The nanobody covers a patch of the target where helices, bearing tyrosine, isoleucine and lysine side chains, meet a loop that displays a histidine between threonines. The target is a transposase IS30-like HTH domain-containing protein from Eubacteriales.

Target sequence: MERRKYKRLSYEDRLRAEKMYKTGMSIAQVAEQLGVTRSTIYRDYKRGVDNRTHTYSAELAQQNLFR

Starting binder: QVQLQESGGGLVMTGGSLRLSCAVSGRTFGIQHMAWFRQAPGKEREFVSGMNVIVDFTYSADSVKDRFTISRDKTKNTVYLQMNSLKPEDTAVYYCAAARGGENFNGTYSSNYVYWGQGTQVTVSS

In silico complex, binder last:
């Protein structure tokens, strides 16, 4: 019924999410692949939007965890 | 596959406002970016305002960021450009564009957009 809703994204998870993002996968598909909620992916995508390209960057999302 | 239809252009006086609409239809699954570009006579097409529709993040060219606002209505599959404080230099054909993203995608480069509308004329008179 529920995924592991308390799983936190690792940097490795973010790198996988970035690859999946670049291939056009939906947030729902990415959440399923990583075993997290869609809300977790949505928040991480917003955290990692690059101001120059306007696309998701796993590195930026990781850096911005402490803001 | 994806069809884009702009509307809302017209003639307006300096200082006035217009709201452009872009109706989106067809196989819209996987669209990650929507944007407005414009082209004035004798000039190259230039970026105006865009949105990462996955996270509803908006971005605009510096020349318009305080006057133009991009938005969208998901229930109507429509993207808007609210243009305020219009100037003669804003006169152009305005185009709606869409893209599915990809490797090395940049939301401000017109070459990174695959689907284009026919354009709507905006004319700002003195």
């Amino acid at each position: 019924m529920e995924r592991r809703k308390y799983k936190r994204l690792s940097y490795e998870d973010r790198l996988r999410a970035e690859k999946m993002y670049k291939t056009g996968m939906s947030i729902a598909q990415v959440a399923e692949q990583l075993g997290v909620t869609r809300s977790t992916i949505y928040r991480d995508y917003k955290r990692g939007v690059d101001n120059r390209t306007h696309t998701y960057s796993a590195e930026l999302a990781q850096q911005n965890l402490f803001r | 596959q994806v069809q884009l239809q702009e509307s809302g252009g017209g003639l307006v006086m300096t200082g006035g406002s217009l709201r452009l609409s872009c109706a989106v239809s067809g196989r819209t699954f996987g669209i990650q970016h929507m944007a407005w570009f414009r082209q004035a006579p004798g000039k190259e097409r230039e970026f105006v305002s865009g949105m990462n529709v996955i996270v509803d993040f908006t971005y605009s060219a510096d020349s318009v960021k305080d006057r133009f606002t991009i938005s969208r209505d998901k229930t109507k599959n429509t993207v808007y450009l609210q243009m305020n404080s219009l100037k003669p230099e804003d006169t152009a054909v305005y185009y709606c564009a869409a893209a599915r993203g990809g490797e090395n995608f940049n939301g401000t480069y017109s070459s990174n957009y695959v689907y284009w509308g026919q354009g709507t004329q905006v004319t700002v008179s003195s």

Every structure and outcome here comes from computation, not measurement. Residues are numbered sequentially along each chain, not by an antibody scheme.

At the start, binder Q32 in CDR1 and I54 and V55 in CDR2 lie against the target's helices. Binder H33, F57, Y59, F105 and G107 meet the loop, while binder N52 bridges the regions, hydrogen bonding to target Y21 and the backbone of target H54. Each mutant is made from, and compared with, the best design so far, called the incumbent.

Binder I54 rests against target I27 and Y45. What follows from the edit I to T at position 54?

Result: Predicted affinity decreases sharply, and the starting design stays. The mutant cannot be placed reliably on the target. Threonine is smaller and more polar than isoleucine, so it probably covers this hydrophobic patch poorly.

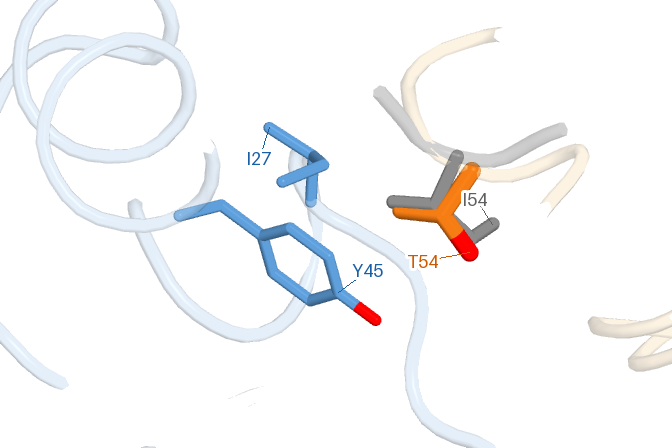
I to T at position 54 beside target I27 and Y45, with the old side chain gray, the new one orange and target residues blue. The close-ups each come from a single predicted structure, whose polar contacts are dashed; the text follows the consensus of the predictions, so the two can differ.

In CDR3, binder T108 only grazes target H54. How does T to I at position 108 fare?

Result: The edit is computed to be unfavorable and is dropped. Isoleucine makes no firmer contact, and although binder F57 now meets target H54, the backbone of binder V55 loses its hydrogen bond to target Y42. The added hydrophobic surface seems to find little to cover.

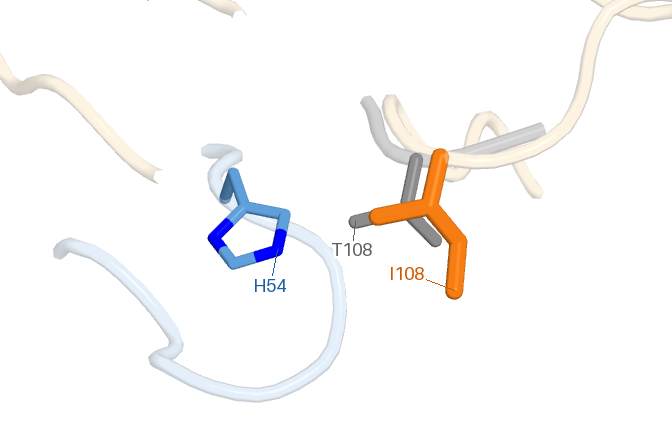
T to I at position 108, near target H54.

Binder F105, also in CDR3, lies against target T55. What does F to L at position 105 do?

Result: It is predicted to stabilize the complex, and this mutant becomes the incumbent. Leucine keeps the contact, and a hydrogen bond appears between the backbones of binder G102 and target K22. An aliphatic side chain may let CDR3 settle more easily than the bulky ring does.

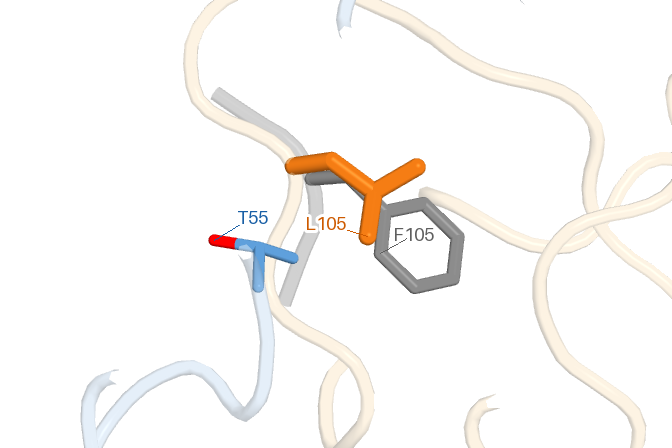
F to L at position 105, with target T55.

Binder D56 in CDR2 has only marginal contact with target Y42. What is the effect of D to W at position 56?

Result: This mutant is a poorer predicted binder and is set aside. Tryptophan finds no lasting partner. Its neighbors gain some contacts, but binder I54 leaves target I27, and binder V55 loses both its packing and its hydrogen bond with target Y42. The large ring may shift CDR2 on the helices.

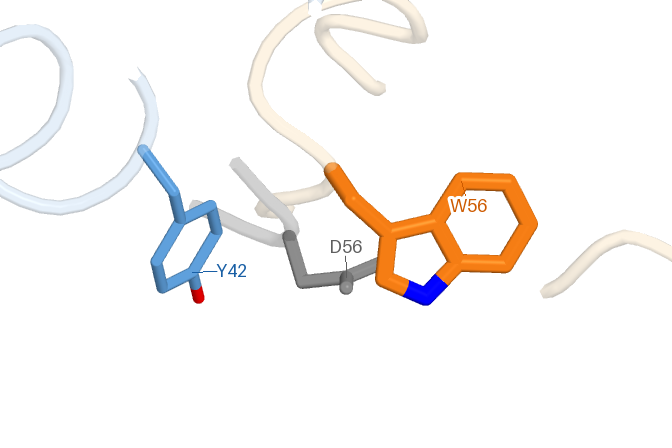
D to W at position 56, near target Y42.

Binder L105 sits against target T55. How does L to H at position 105 compare?

Result: Predicted affinity decreases, so leucine stays. Histidine still meets target T55, and binder N106 gains a hydrogen bond to the backbone of target R52. These contacts do not explain the decline, though a polar ring may suit threonine's methyl group less well.

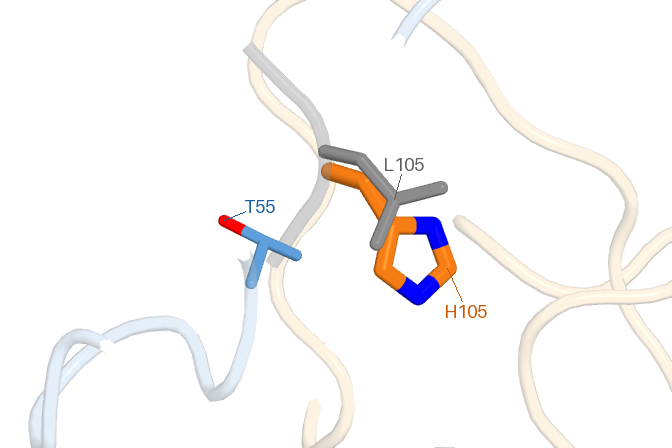
L to H at position 105, with target T55.

Next along CDR3, binder N106 leans on target T53. What happens with N to S at position 106?

Result: The edit is predicted to destabilize the complex greatly and is not kept. Serine only brushes target R52 and T53, binder L105 comes away from target T55, and the hydrogen bond from binder V55 to target Y42 disappears. Binder F57 gains contact with target H54. Serine is probably too short to brace this stretch of CDR3.

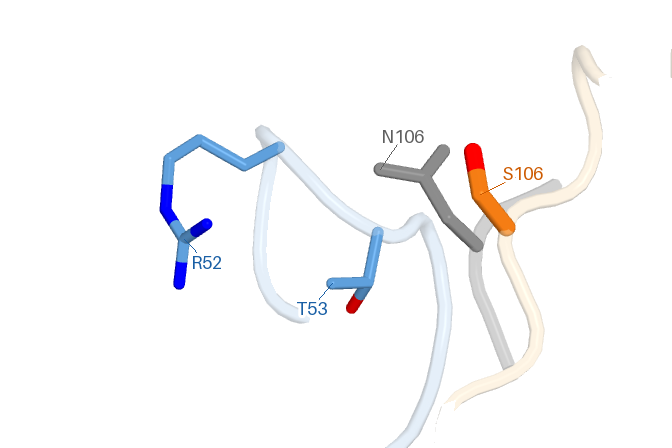
N to S at position 106, near target R52 and T53.

In the incumbent, binder I54 nestles among target Y21, I27 and Y45. What comes of I to N at position 54?

Result: The mutant is a far poorer predicted binder, and isoleucine remains. No dependable bound arrangement emerges. Asparagine is close to isoleucine in size, which suggests that the trouble lies in burying a polar amide among hydrophobic groups.

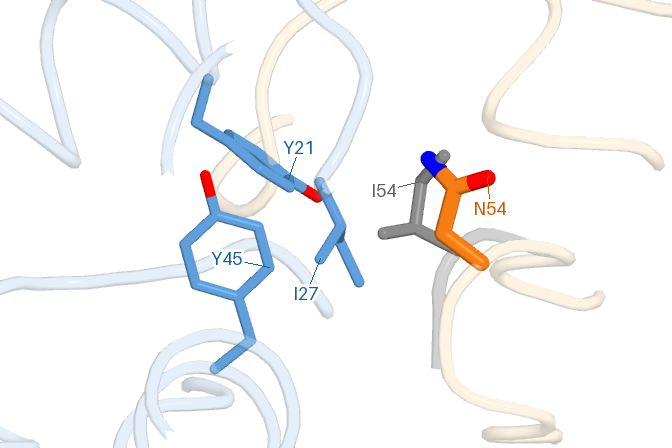
I to N at position 54, laid onto the incumbent's pose, with target Y21, I27 and Y45.

Binder G102 in CDR3 shares a main-chain hydrogen bond with target K22. What does G to R at position 102 bring?

Result: The change is computed to be unfavorable, and glycine stays. Arginine bonds to the backbone of target T53 instead. Among other shifts, binder N52 switches from target Y21 to Y45, binder H33 leaves target H54, and binder V55 loses its bond to target Y42. This wider rearrangement probably outweighs the new bonds.

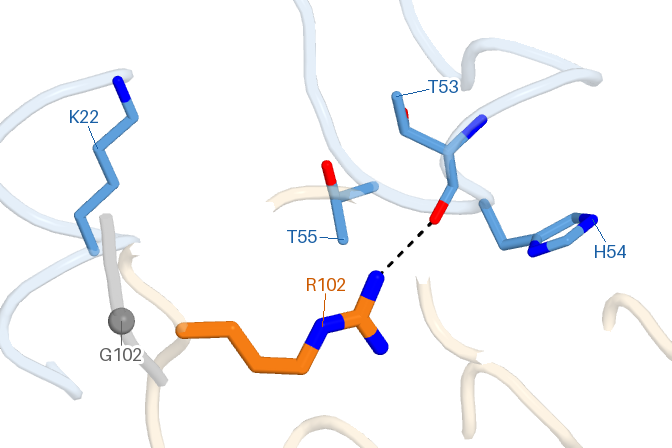
G to R at position 102, with target K22, T53, H54 and T55.

Binder V55 fits against target Y42, Y45 and K46, with its backbone hydrogen bonded to that Y42. How does V to Y at position 55 turn out?

Result: Predicted affinity decreases steeply, leaving the incumbent in place. The mutant's position on the target is uncertain, so its contacts cannot be read. A likely cause is that tyrosine overfills a space suited to compact valine.

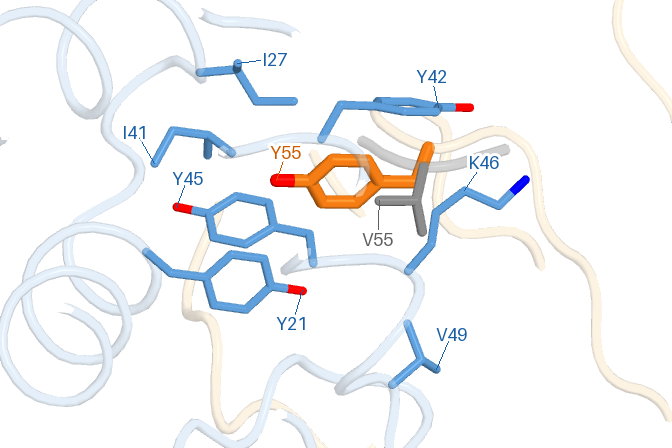
V to Y at position 55, laid onto the incumbent's pose, with target Y21, I27, I41, Y42, Y45, K46 and V49.

Given that binder L105 contacts target T55, what should be expected of L to T at position 105?

Result: The edit is computed to be strongly unfavorable and is discarded. Threonine makes only glancing contact with target T53 and T55. Shorter and more polar, it apparently lacks the nonpolar reach of leucine.

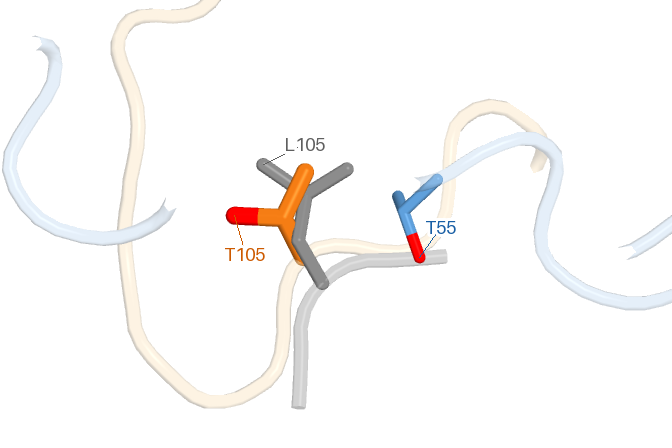
L to T at position 105, with target T55.

Binder G101 in CDR3 scarcely reaches target K22. What is the outcome of G to A at position 101?

Result: Predicted affinity increases, and alanine joins L105 in the new incumbent. It lightly touches target Y21, K22, T23 and G24. The methyl group may fill a small gap at the helix end, or alanine may restrain a loop that glycine leaves flexible.

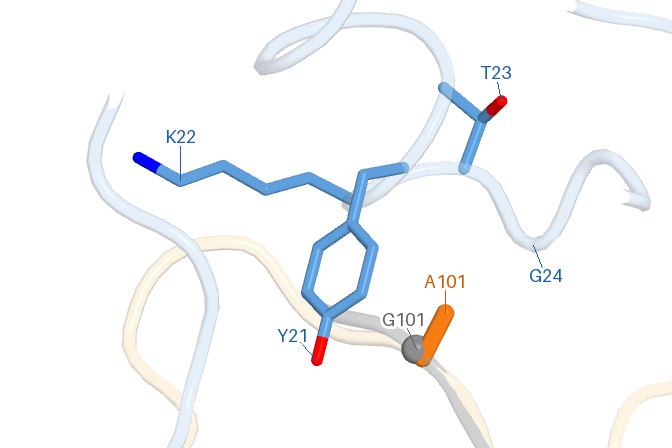
G to A at position 101, near target Y21, K22, T23 and G24.

Binder L105 still rests on target T55. How does L to I at position 105 fare?

Result: Predicted affinity is essentially unchanged, and leucine is retained. Isoleucine makes the same contact. The isomers share their size and hydrophobicity, which seem to matter more here than where the chain branches.

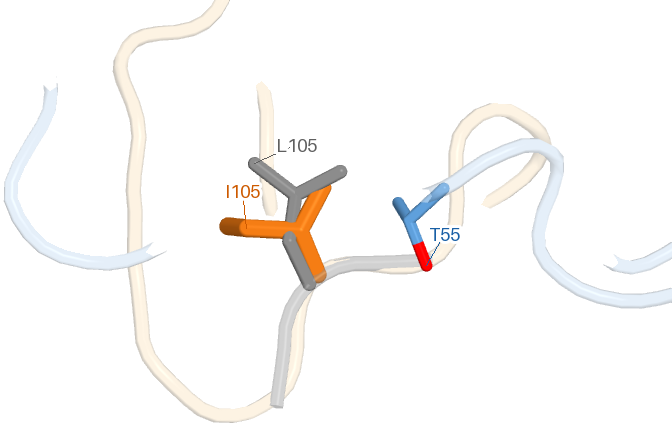
L to I at position 105, with target T55.

In CDR2, binder F57 lies against target V49. What follows from F to S at position 57?

Result: The mutant is a better predicted binder and takes over as incumbent. Serine hardly meets target V49, and binder V55 stops packing against target Y42, but binder H33 gains a hydrogen bond to the backbone of target H54. Removing the ring may let the target's loop sit more favorably against the binder.

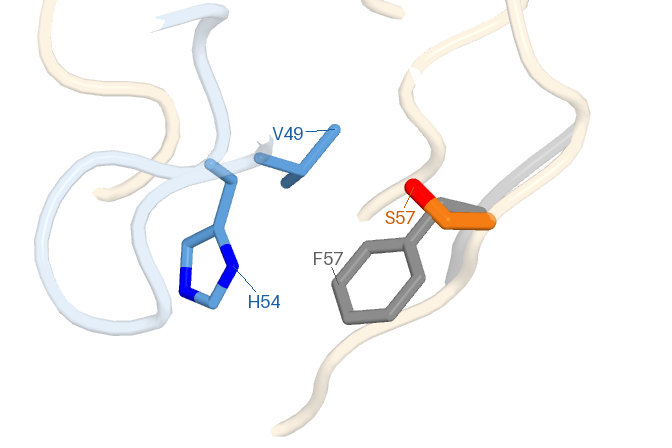
F to S at position 57, with target V49 and H54.

Binder I54 remains in contact with target Y21, I27 and Y45. What does I to W at position 54 do?

Result: It is predicted to destabilize the complex severely and is dropped. Tryptophan touches the same residues plus target S26, but binder Q32 and N52 both abandon target Y21 and hydrogen bond to target Y45. The bulky ring probably displaces these neighbors, so hydrophobicity alone does not seem enough.

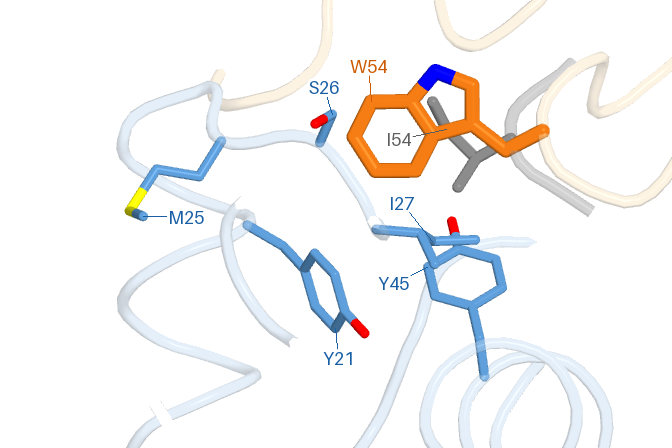
I to W at position 54, with target Y21, M25, S26, I27 and Y45.

Binder N106 presses against target T53. What is the effect of N to P at position 106?

Result: This is a much poorer predicted binder, so asparagine stays. Proline only skims target T53, and binder L105 loses contact with target T55. Proline's short, constrained ring may both fall short of the target and bend CDR3 away.

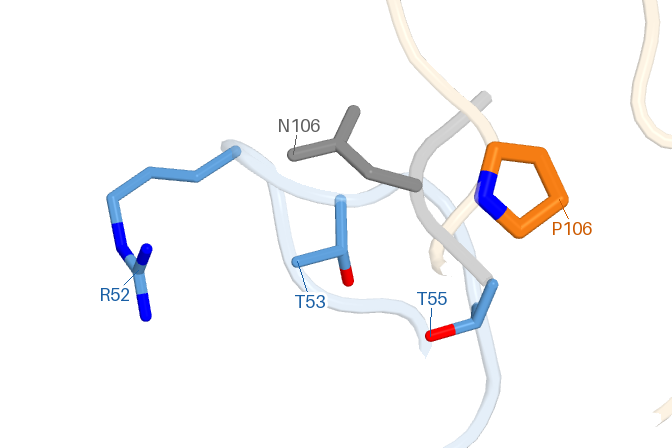
N to P at position 106, with target R52, T53 and T55.

Starting again from binder N106 against target T53, how does N to Y at position 106 compare?

Result: The edit is computed to be about neutral, and the incumbent stands. Tyrosine preserves the packing against target T53 and adds a hydrogen bond to target R52, with no evident net benefit. A large side chain appears acceptable as long as that packing survives.

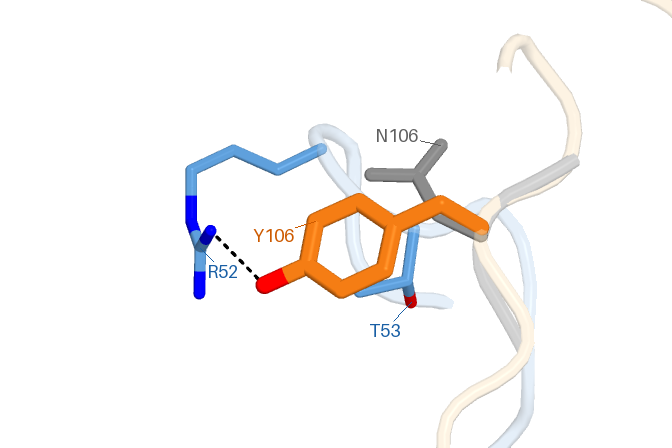
N to Y at position 106, with target R52 and T53.

What happens to binder N106, the partner of target T53, with the edit N to G at position 106?

Result: There is a large decrease in predicted affinity, and the edit is not carried forward. Glycine has no persistent contact with the target, and binder L105 again parts from target T55. As with serine and proline, losing support at this position seems to loosen its neighbor too.

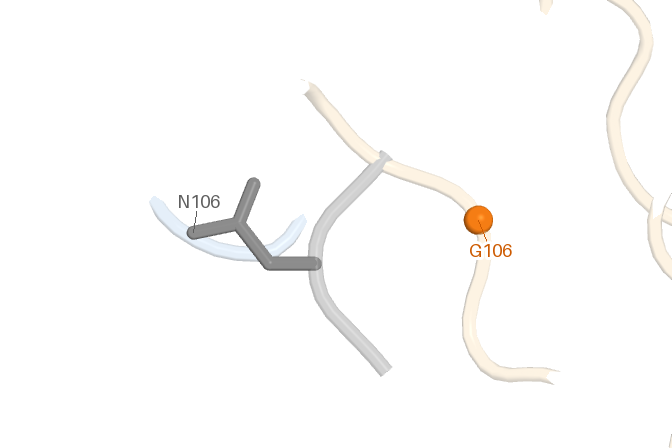
N to G at position 106, with the old binder laid onto the new pose and no target residues drawn.

The backbone of binder G102 hydrogen bonds to that of target K22. What comes of G to S at position 102?

Result: Predicted affinity holds about level, and glycine is kept. Serine only brushes target K22, and the hydrogen bond is gone. That bond may contribute little, which suggests that arginine's earlier cost comes from its broader disturbance.

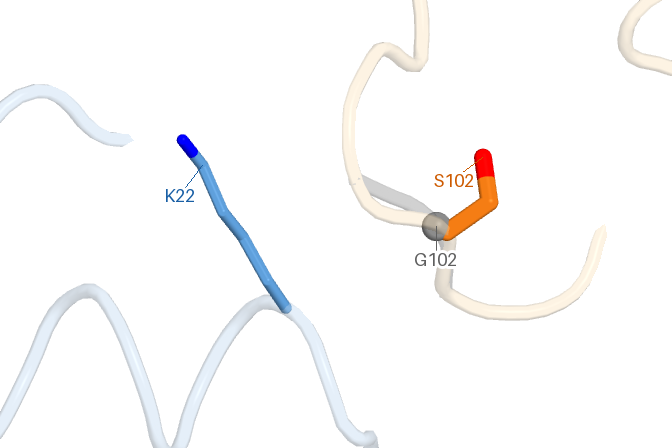
G to S at position 102, near target K22.

The best design overall carries F to S at position 57, G to A at position 101 and F to L at position 105. It is a far better predicted binder than the starting design, and its interface is modelled with confidence, with binder A101 now resting against target K22 and T23.

Final binder: QVQLQESGGGLVMTGGSLRLSCAVSGRTFGIQHMAWFRQAPGKEREFVSGMNVIVDSTYSADSVKDRFTISRDKTKNTVYLQMNSLKPEDTAVYYCAAARAGENLNGTYSSNYVYWGQGTQVTVSS

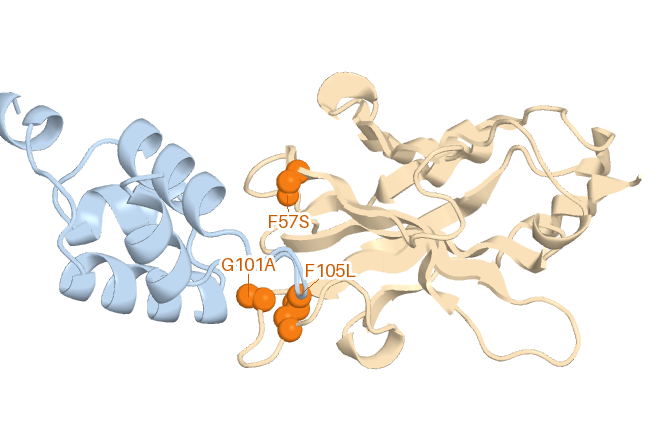
The whole final complex, with the target pale blue, the binder pale orange and side chains that differ from the start as orange spheres.

On the target's helices, the predictions favor compact hydrophobic side chains: binder I54 among target Y21, I27 and Y45, and binder V55 against target Y45 and K46, its backbone bonded to target Y42. Around them, binder Q32, H33, N52 and Y59 hold target Y21 and H54 through hydrogen bonds and packing, though no edit tests these binder residues directly.

Along the target's loop, the predictions favor leucine or isoleucine at binder position 105 against target T55, and a side chain at 106 that reaches target T53, such as asparagine or tyrosine. Small residues suit the binder's flanking positions: serine at 57, alanine at 101, and glycine or serine at 102.

The predictions argue against polar residues at binder positions 54 and 105, large rings at 54, 55 and 56, arginine at 102, isoleucine at 108, and serine, proline or glycine at 106.